Client: The target is a phage head completion protein from Lutibacter: MNKKPQIGTLNQPVILNKITTVVSETGQKSKSEVQFINPLWAYLDDVSGNESVDGKVIALNVRKYTVRYNEEILTEGDKMVIVDADGSYNIHSIEQLGRKTYLVLKCSKRE

The starting minibinder is: SNVNLDGMSPEQVVMFSELNVRILERLEREGKKSEERDRVMKIIEDALEKLKEQYKIMKKKGESKRDIRILKKNIRKIEKLVKKLNQ

The two are predicted to dock like this:
């Protein structure tokens, strides 16, 4: 269950890169990071090791980023990678929090 | 990957610069290869150059003195960080 972040805690700078599929003249498909969404402030929640289940720490390299509402992120965010100072994260799901106020991005660390 | 600084506002270039400073600090703590550190340092230097150009444009256009002062303060902050990391 997503909790609303306190306003004013969006202090983590992040970058979103767009991933696209390029088809070669021979029909081979490849992925490339073609376009860079401008940097934005995010609230970082649920850092690896912050939650326990049955007394066990879940080391899942899973993060939630809360950003201000952005329609391109809402509609295309699942085709994006979020870049933070400690690495890059795949965006798996995007949920609205409030009415066009915030987006919550559930992410896992890229390798 | 291509970073298009020309499409960023001064605040966005500052955010981008701060992100890359944090990346550089992490790379130094982890003892990463000089090639990665040099690449990130280059990114920060390019962003700093862009900030300085944006500063000149804002002064020429007579934009808000408050916004100009904030940008100058951020440029000085980043310059000090770059100088310290180059030692």
């Amino acid at each position: 269950m997503n909790k609303k972040p306190q306003i004013g805690t969006l202090n983590q700078p992040v970058i979103l890169n767009k991933i696209t599929t390029v088809v070669s003249e021979t029909g081979q498909k490849s992925k490339s990071e073609v376009q860079f969404i401008n940097p934005l402030w995010a609230y970082l929640d649920d850092v690896s090791g912050n939650e326990s289940v049955d007394g066990k720490v879940i080391a899942l390299n899973v993060r939630k980023y809360t950003v201000r509402y952005n329609e391109e992120i809402l509609t295309e965010g699942d085709k994006m990678v979020i870049v933070d100072a400690d690495g890059s994260y795949n965006i798996h799901s995007i949920e609205q929090l409030g009415r066009k106020t915030y987006l919550v991005l559930k992410c896992s660390k890229r390798e | 990957s291509n970073v298009n600084l020309d499409g960023m506002s001064p605040e966005q270039v500052v955010m981008f610069s701060e992100l890359n400073v944090r990346i550089l600090e992490r790379l130094e703590r982890e003892g990463k290869k000089s090639e990665e550190r040099d690449r990130v340092m280059k990114i920060i230097e390019d962003a700093l150059e862009k900030l300085k150009e944006q500063y000149k444009i804002m002064k020429k256009k007579g934009e808000s003195k408050r916004d100009i002062r904030i940008l100058k303060k951020n440029i000085r902050k980043i310059e000090k960080l770059v100088k310290k990391l180059n030692q």

Consultant: The structures and binding effects discussed here all come from computation, and none has been measured.

Client: The first trial makes G7L+F16R in the binder. Gly7, in a loop, hydrogen-bonds through its backbone to target Asn38, and Phe16, in helix 1, rests on target Ile15 and Pro39. What happens?

Consultant: The variant is predicted to bind worse than the start, which remains our reference, the best design so far. It has no reliable pose to inspect. A charge may sit badly on that nonpolar patch, or leucine may restrict the loop.

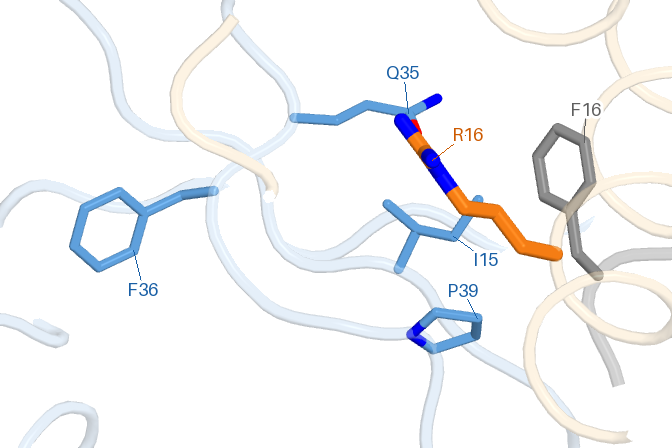
F16R near target Ile15 and Pro39, with the old side chain gray, the new one orange and target residues blue. Throughout, dashed lines are the polar contacts of just the one model drawn; only those that persist from model to model count as bonds in the text.

Client: What about L19A+R22L? Both are in helix 1, where Leu19 lies against target Pro13, Val14, Ile15, Asp84 and Ala85, and Arg22 against Pro13.

Consultant: That is a poorer predicted binder, and its placement is uncertain. Alanine probably cannot span the surface leucine covers, though the Arg22 mutation could also be responsible.

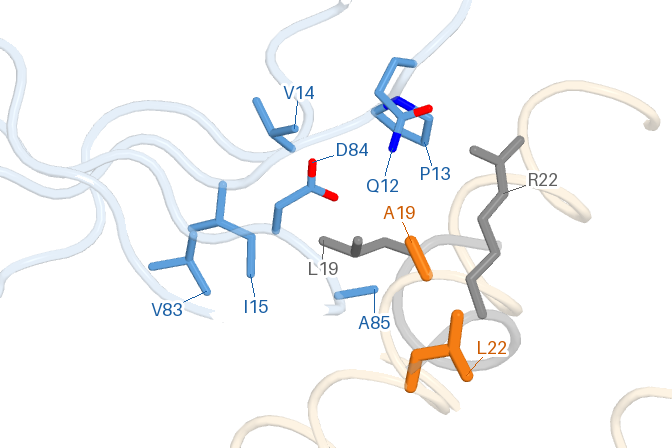
L19A+R22L beside target Pro13, Val14, Ile15, Asp84 and Ala85.

Client: R22A+I23F changes that same arginine along with Ile23, which touches target Ala85.

Consultant: It is predicted to bind worse, with no dependable pose. Shortening one side chain while enlarging its neighbor may spoil the fit of helix 1.

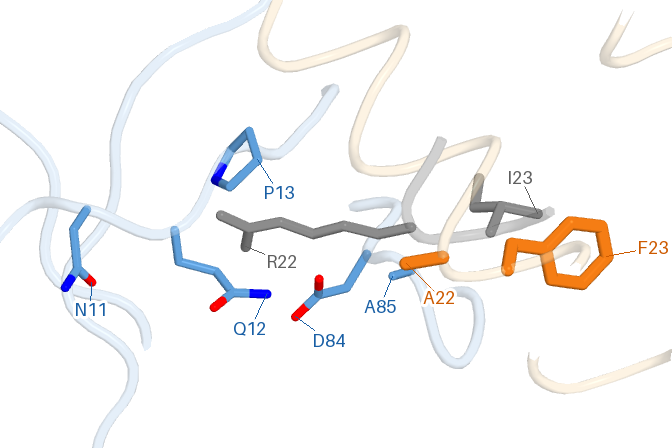
R22A+I23F overlaid on the reference pose, near target Pro13 and Ala85.

Client: And G7N+R22F, at the loop contact with target Asn38 and the helix contact with target Pro13?

Consultant: The prediction is for worse binding. Aromatic rings often stack well on proline, but no settled pose emerges to suggest that here. Either mutation could be the cause.

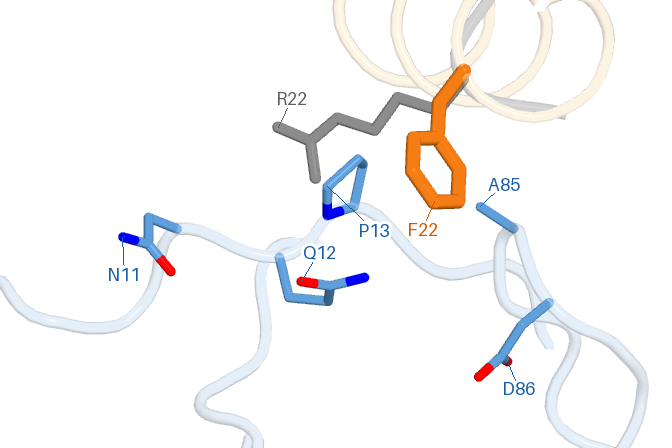
R22F overlaid on the reference pose, near target Pro13 and Ala85.

Client: G7V+R26M alters the glycine by target Asn38 and also Arg26, which hydrogen-bonds from helix 1 to the backbone of target Ala85.

Consultant: This makes a poorer predicted binder, without a trustworthy pose. Methionine's side chain cannot donate that hydrogen bond, and branched valine may strain the loop.

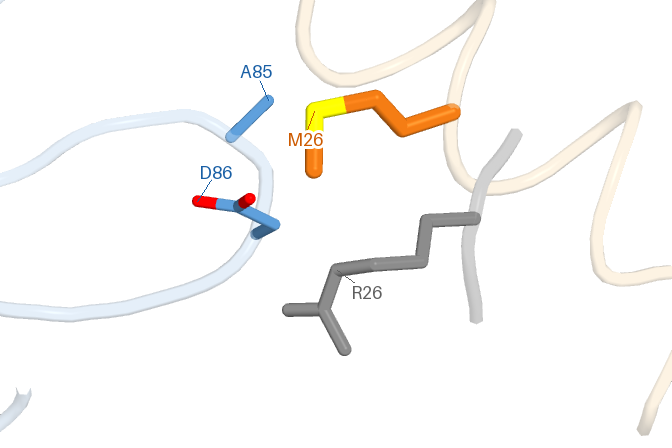
R26M overlaid on the reference pose, by target Ala85 and Asp86.

Client: How does Q12Y+L19W fare? Binder Gln12 touches and hydrogen-bonds to target Asn38, and Leu19 covers the patch around target Pro13.

Consultant: It is predicted to bind worse, and where it sits is unclear. The large rings may crowd the interface, though their effects cannot be separated.

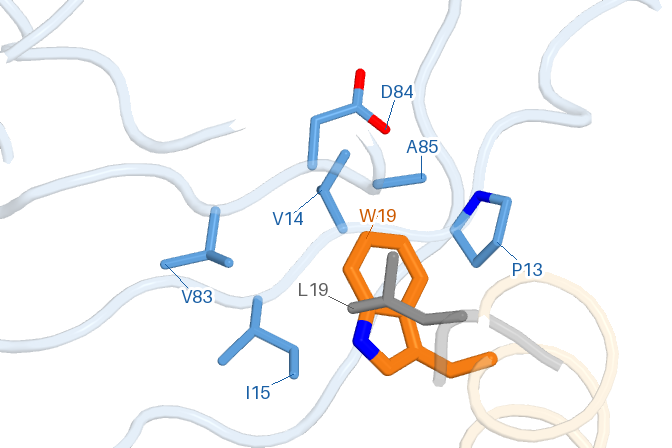
L19W overlaid on the reference pose, near target Pro13, Ile15 and Ala85.

Client: What does R26H do alone, at the hydrogen bond to target Ala85?

Consultant: It gives a poorer predicted binder with no reliable pose. Histidine can donate hydrogen bonds, but it is shorter and mostly neutral, so arginine's reach or charge probably matters.

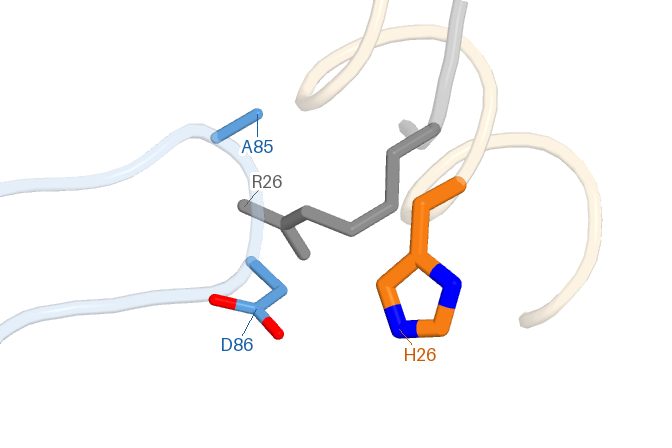
R26H overlaid on the reference pose, by target Ala85 and Asp86.

Client: And R22I alone, where arginine leans on target Pro13?

Consultant: The variant is predicted to bind worse and cannot be placed with confidence, so the start is still the reference. Alongside the leucine, alanine and phenylalanine variants, it suggests that a long, flexible, polar side chain suits this position.

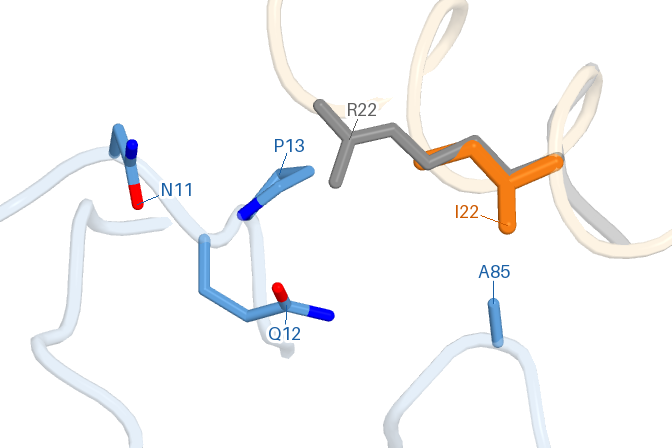
R22I overlaid on the reference pose, near target Pro13 and Ala85.

Client: L27F+V82I changes Leu27 in helix 1 and Val82 in helix 3. Neither has a lasting contact with the target.

Consultant: The result is a far better predicted binder and becomes the reference. The new side chains stay off the target too, but binder Ile23 gains contacts with target Ile15 and Asp84, and Arg26 with target Gly87. The larger residues may adjust the binder's own packing and seat helix 1 better. Neither mutation can be credited separately.

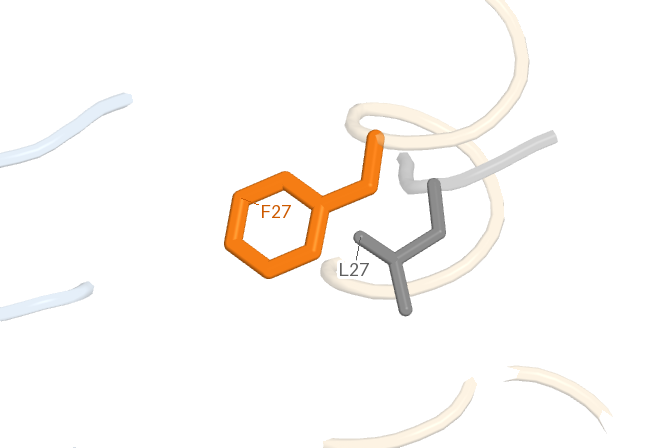
L27F, with the old binder overlaid on the new pose and no target residue close enough to draw.

Client: What about D46E? Asp46, in helix 2, also makes no consistent target contact.

Consultant: Predicted binding is essentially unchanged, so the reference stays. Glutamate keeps the charge and likewise does not engage the target.

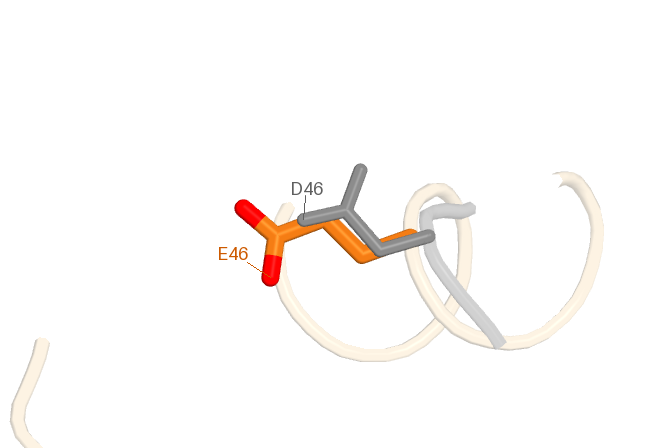
D46E, with no target residue close enough to draw.

Client: N20K replaces a helix 1 asparagine that only grazes target Ile15 and Asn38.

Consultant: It is predicted to bind worse. Lysine finds no stable partner and the binder shifts. Its Gln12 moves from target Trp41 to Asn38, Met15 trades target Pro13 for Pro39, and Leu19 loses target Val14. A long, charged side chain may be awkward so near Ile15.

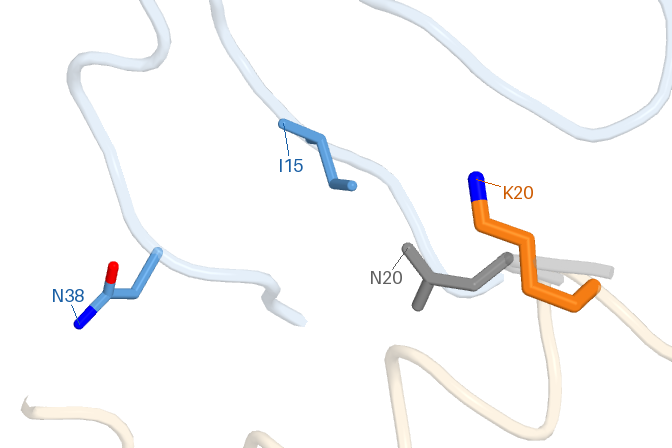
N20K beside target Ile15 and Asn38.

Client: And V40T? Val40 is in helix 2 and has no persistent contact with the target.

Consultant: This one is predicted to bind far better and is the new reference. Thr40 hydrogen-bonds to target Asn17 and sits against target Val83. The pose shifts, with binder Asn2 and Asn4 pairing backbone to backbone with target Asn38, and Phe16 meeting target Ile15. Threonine keeps valine's shape but adds a hydroxyl, which probably suits a spot with both polar and nonpolar neighbors.

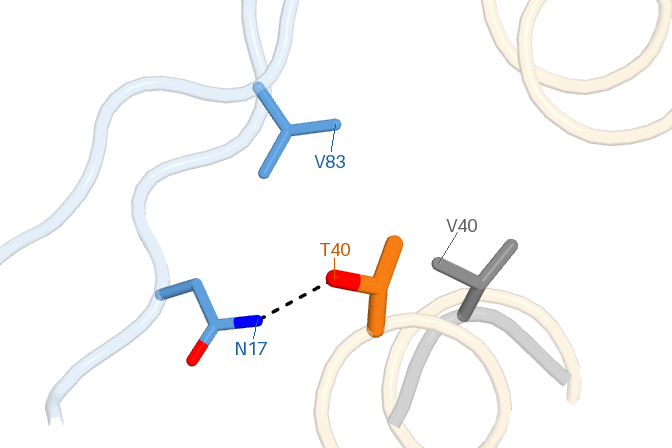
V40T by target Asn17 and Val83, with the old binder overlaid on the new pose.

Client: What of L19Y+R26G? Leu19 now touches target Pro13, Val14, Asp84 and Ala85. Arg26 hydrogen-bonds to the backbone of target Asp84 and Ala85 and lies along Asp86 and Gly87.

Consultant: It is a poorer predicted binder, so neither mutation is kept. Tyr19 touches target Pro13 and hydrogen-bonds to target Gln12 but leaves the rest of leucine's patch, and Phe16 slips from target Ile15 to Pro13. Gly26 holds nothing. Losing arginine's bonds and adding bulk at 19 could both contribute.

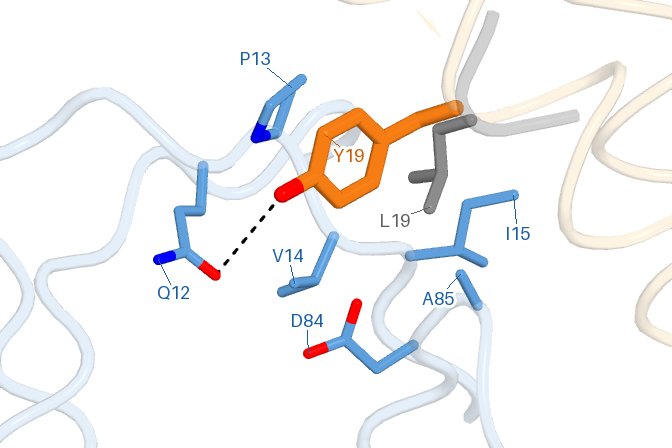
L19Y among target Gln12, Pro13, Val14, Asp84 and Ala85.

Client: N4D+V13I involves Asn4, whose loop backbone pairs with target Asn38, and Val13, a helix 1 residue without regular target contact.

Consultant: The prediction hardly moves, and the reference stands. Asp4 keeps the pairing, as a backbone interaction can survive a side-chain swap, and Ile13 stays out of the interface.

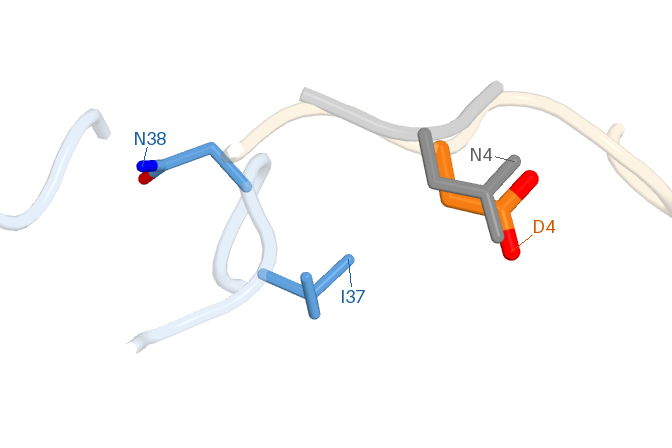
N4D beside target Ile37 and Asn38.

Client: And N20L+E36D? Asn20 brushes target Ile15. Glu36, in helix 2, forms a salt bridge with target Arg110, a hydrogen bond to Ser88 and a backbone hydrogen bond to Asn17.

Consultant: It is predicted to bind about as well as the reference and is not adopted. Leu20 settles on target Ile15 while Phe16 loses that contact. The shorter Asp36 keeps only the salt bridge. Gains and losses may cancel, or those hydrogen bonds may add little.

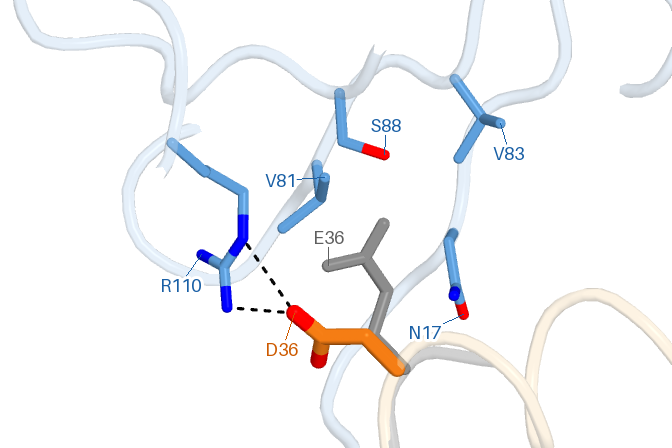
E36D near target Asn17, Ser88 and Arg110.

Client: R39K changes a helix 2 arginine that runs along target Asn17, Lys18 and Ile19 and hydrogen-bonds to the Lys18 backbone.

Consultant: Predicted binding is much the same, and the reference keeps arginine. Lysine gives up the packing but preserves the Lys18 bond and adds one to target Thr20. Either long, positive donor seems to serve.

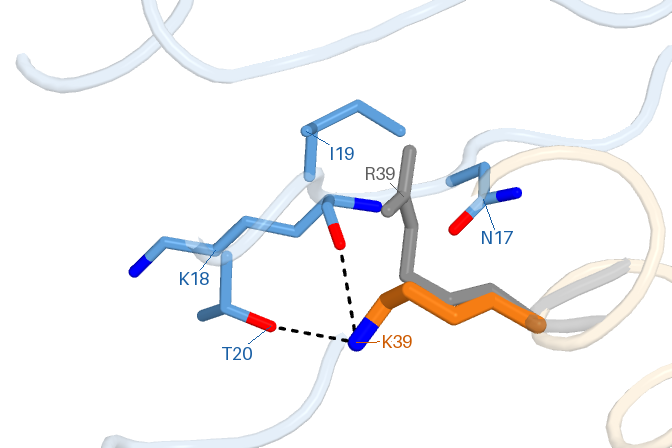
R39K alongside target Asn17, Lys18, Ile19 and Thr20.

Client: What about M8F+R39D, which changes that arginine and also Met8, a loop residue resting on target Pro39 and Trp41?

Consultant: The pair is predicted to bind worse and is dropped. Phe8 retains methionine's partners, whereas Asp39 leaves arginine's and touches target Val34. Binder Val3 and Ile43 reach target Phe36, but the backbone pairing with target Asn38 gives way to a different hydrogen bond, and Phe16 loses target Ile15. Aspartate, which cannot donate to the Lys18 backbone, is the likelier cause, though it is not isolated.

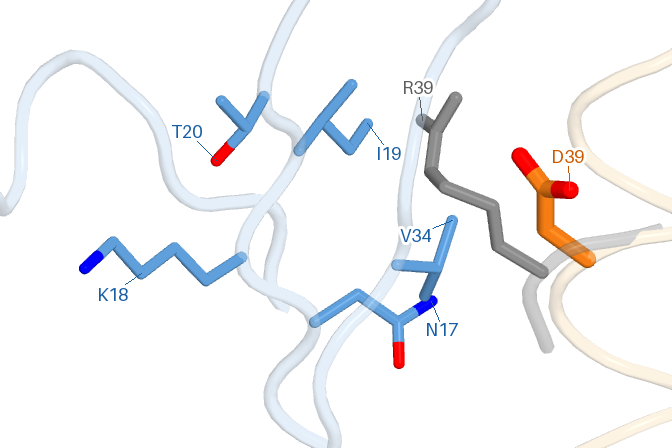
R39D near target Asn17, Lys18, Ile19 and Val34.

Client: And L19Q, at the leucine touching target Pro13, Val14, Asp84 and Ala85?

Consultant: It is neither a better nor a poorer predicted binder, so leucine stays. Gln19 still touches target Pro13 and hydrogen-bonds to its backbone and to Asp84. Binder Met15 moves from target Pro13 to Asn11, and Thr40 gains target Ile15 as Phe16 loses it. Polar bonds apparently make up for lost packing, so size may matter more here than hydrophobicity.

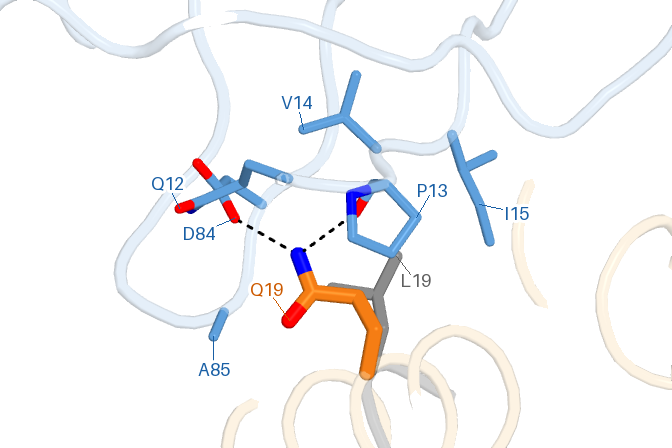
L19Q among target Pro13, Val14, Asp84 and Ala85.

Client: Which design is best overall?

Consultant: The one carrying L27F+V40T+V82I, a far better predicted binder than the start, with a confidently modelled interface: SNVNLDGMSPEQVVMFSELNVRILERFEREGKKSEERDRTMKIIEDALEKLKEQYKIMKKKGESKRDIRILKKNIRKIEKLIKKLNQ

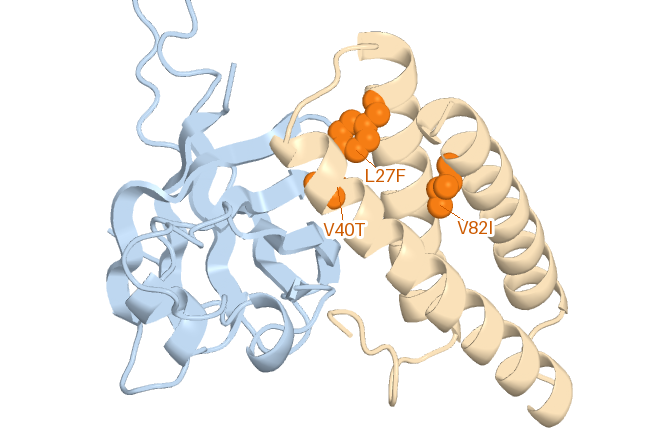
The final complex, with the target pale blue, the binder pale orange and side chains that differ from the start as orange spheres.

Client: What does this target want from a binder?

Consultant: The predictions favor nonpolar cover edged with hydrogen bonds. Binder Met8, Met15 and Phe16 spread over target Pro13, Ile15, Pro39 and Trp41, while Ile23, Ile43 and Ile44 gather around target Ile15. Position 19 suits a medium side chain, leucine or glutamine. Arginine is preferred at 22, and at 26 for the backbone of target Asp84 and Ala85.

On helix 2, they favor threonine at 40 for target Asn17 and Val83, an acid at 36 for target Arg110, and arginine or lysine at 39 for the target's Lys18 backbone. The binder's backbone at 2 and 4 pairs with target Asn38. Phe27 and Ile82 are worth keeping together, although neither is a target contact.

They argue against lysine at 20, isoleucine at 22 and histidine at 26. With less certainty, since these came in pairs, they also discourage replacing Gly7, a charge at 16, alanine or large rings at 19, and an acid at 39.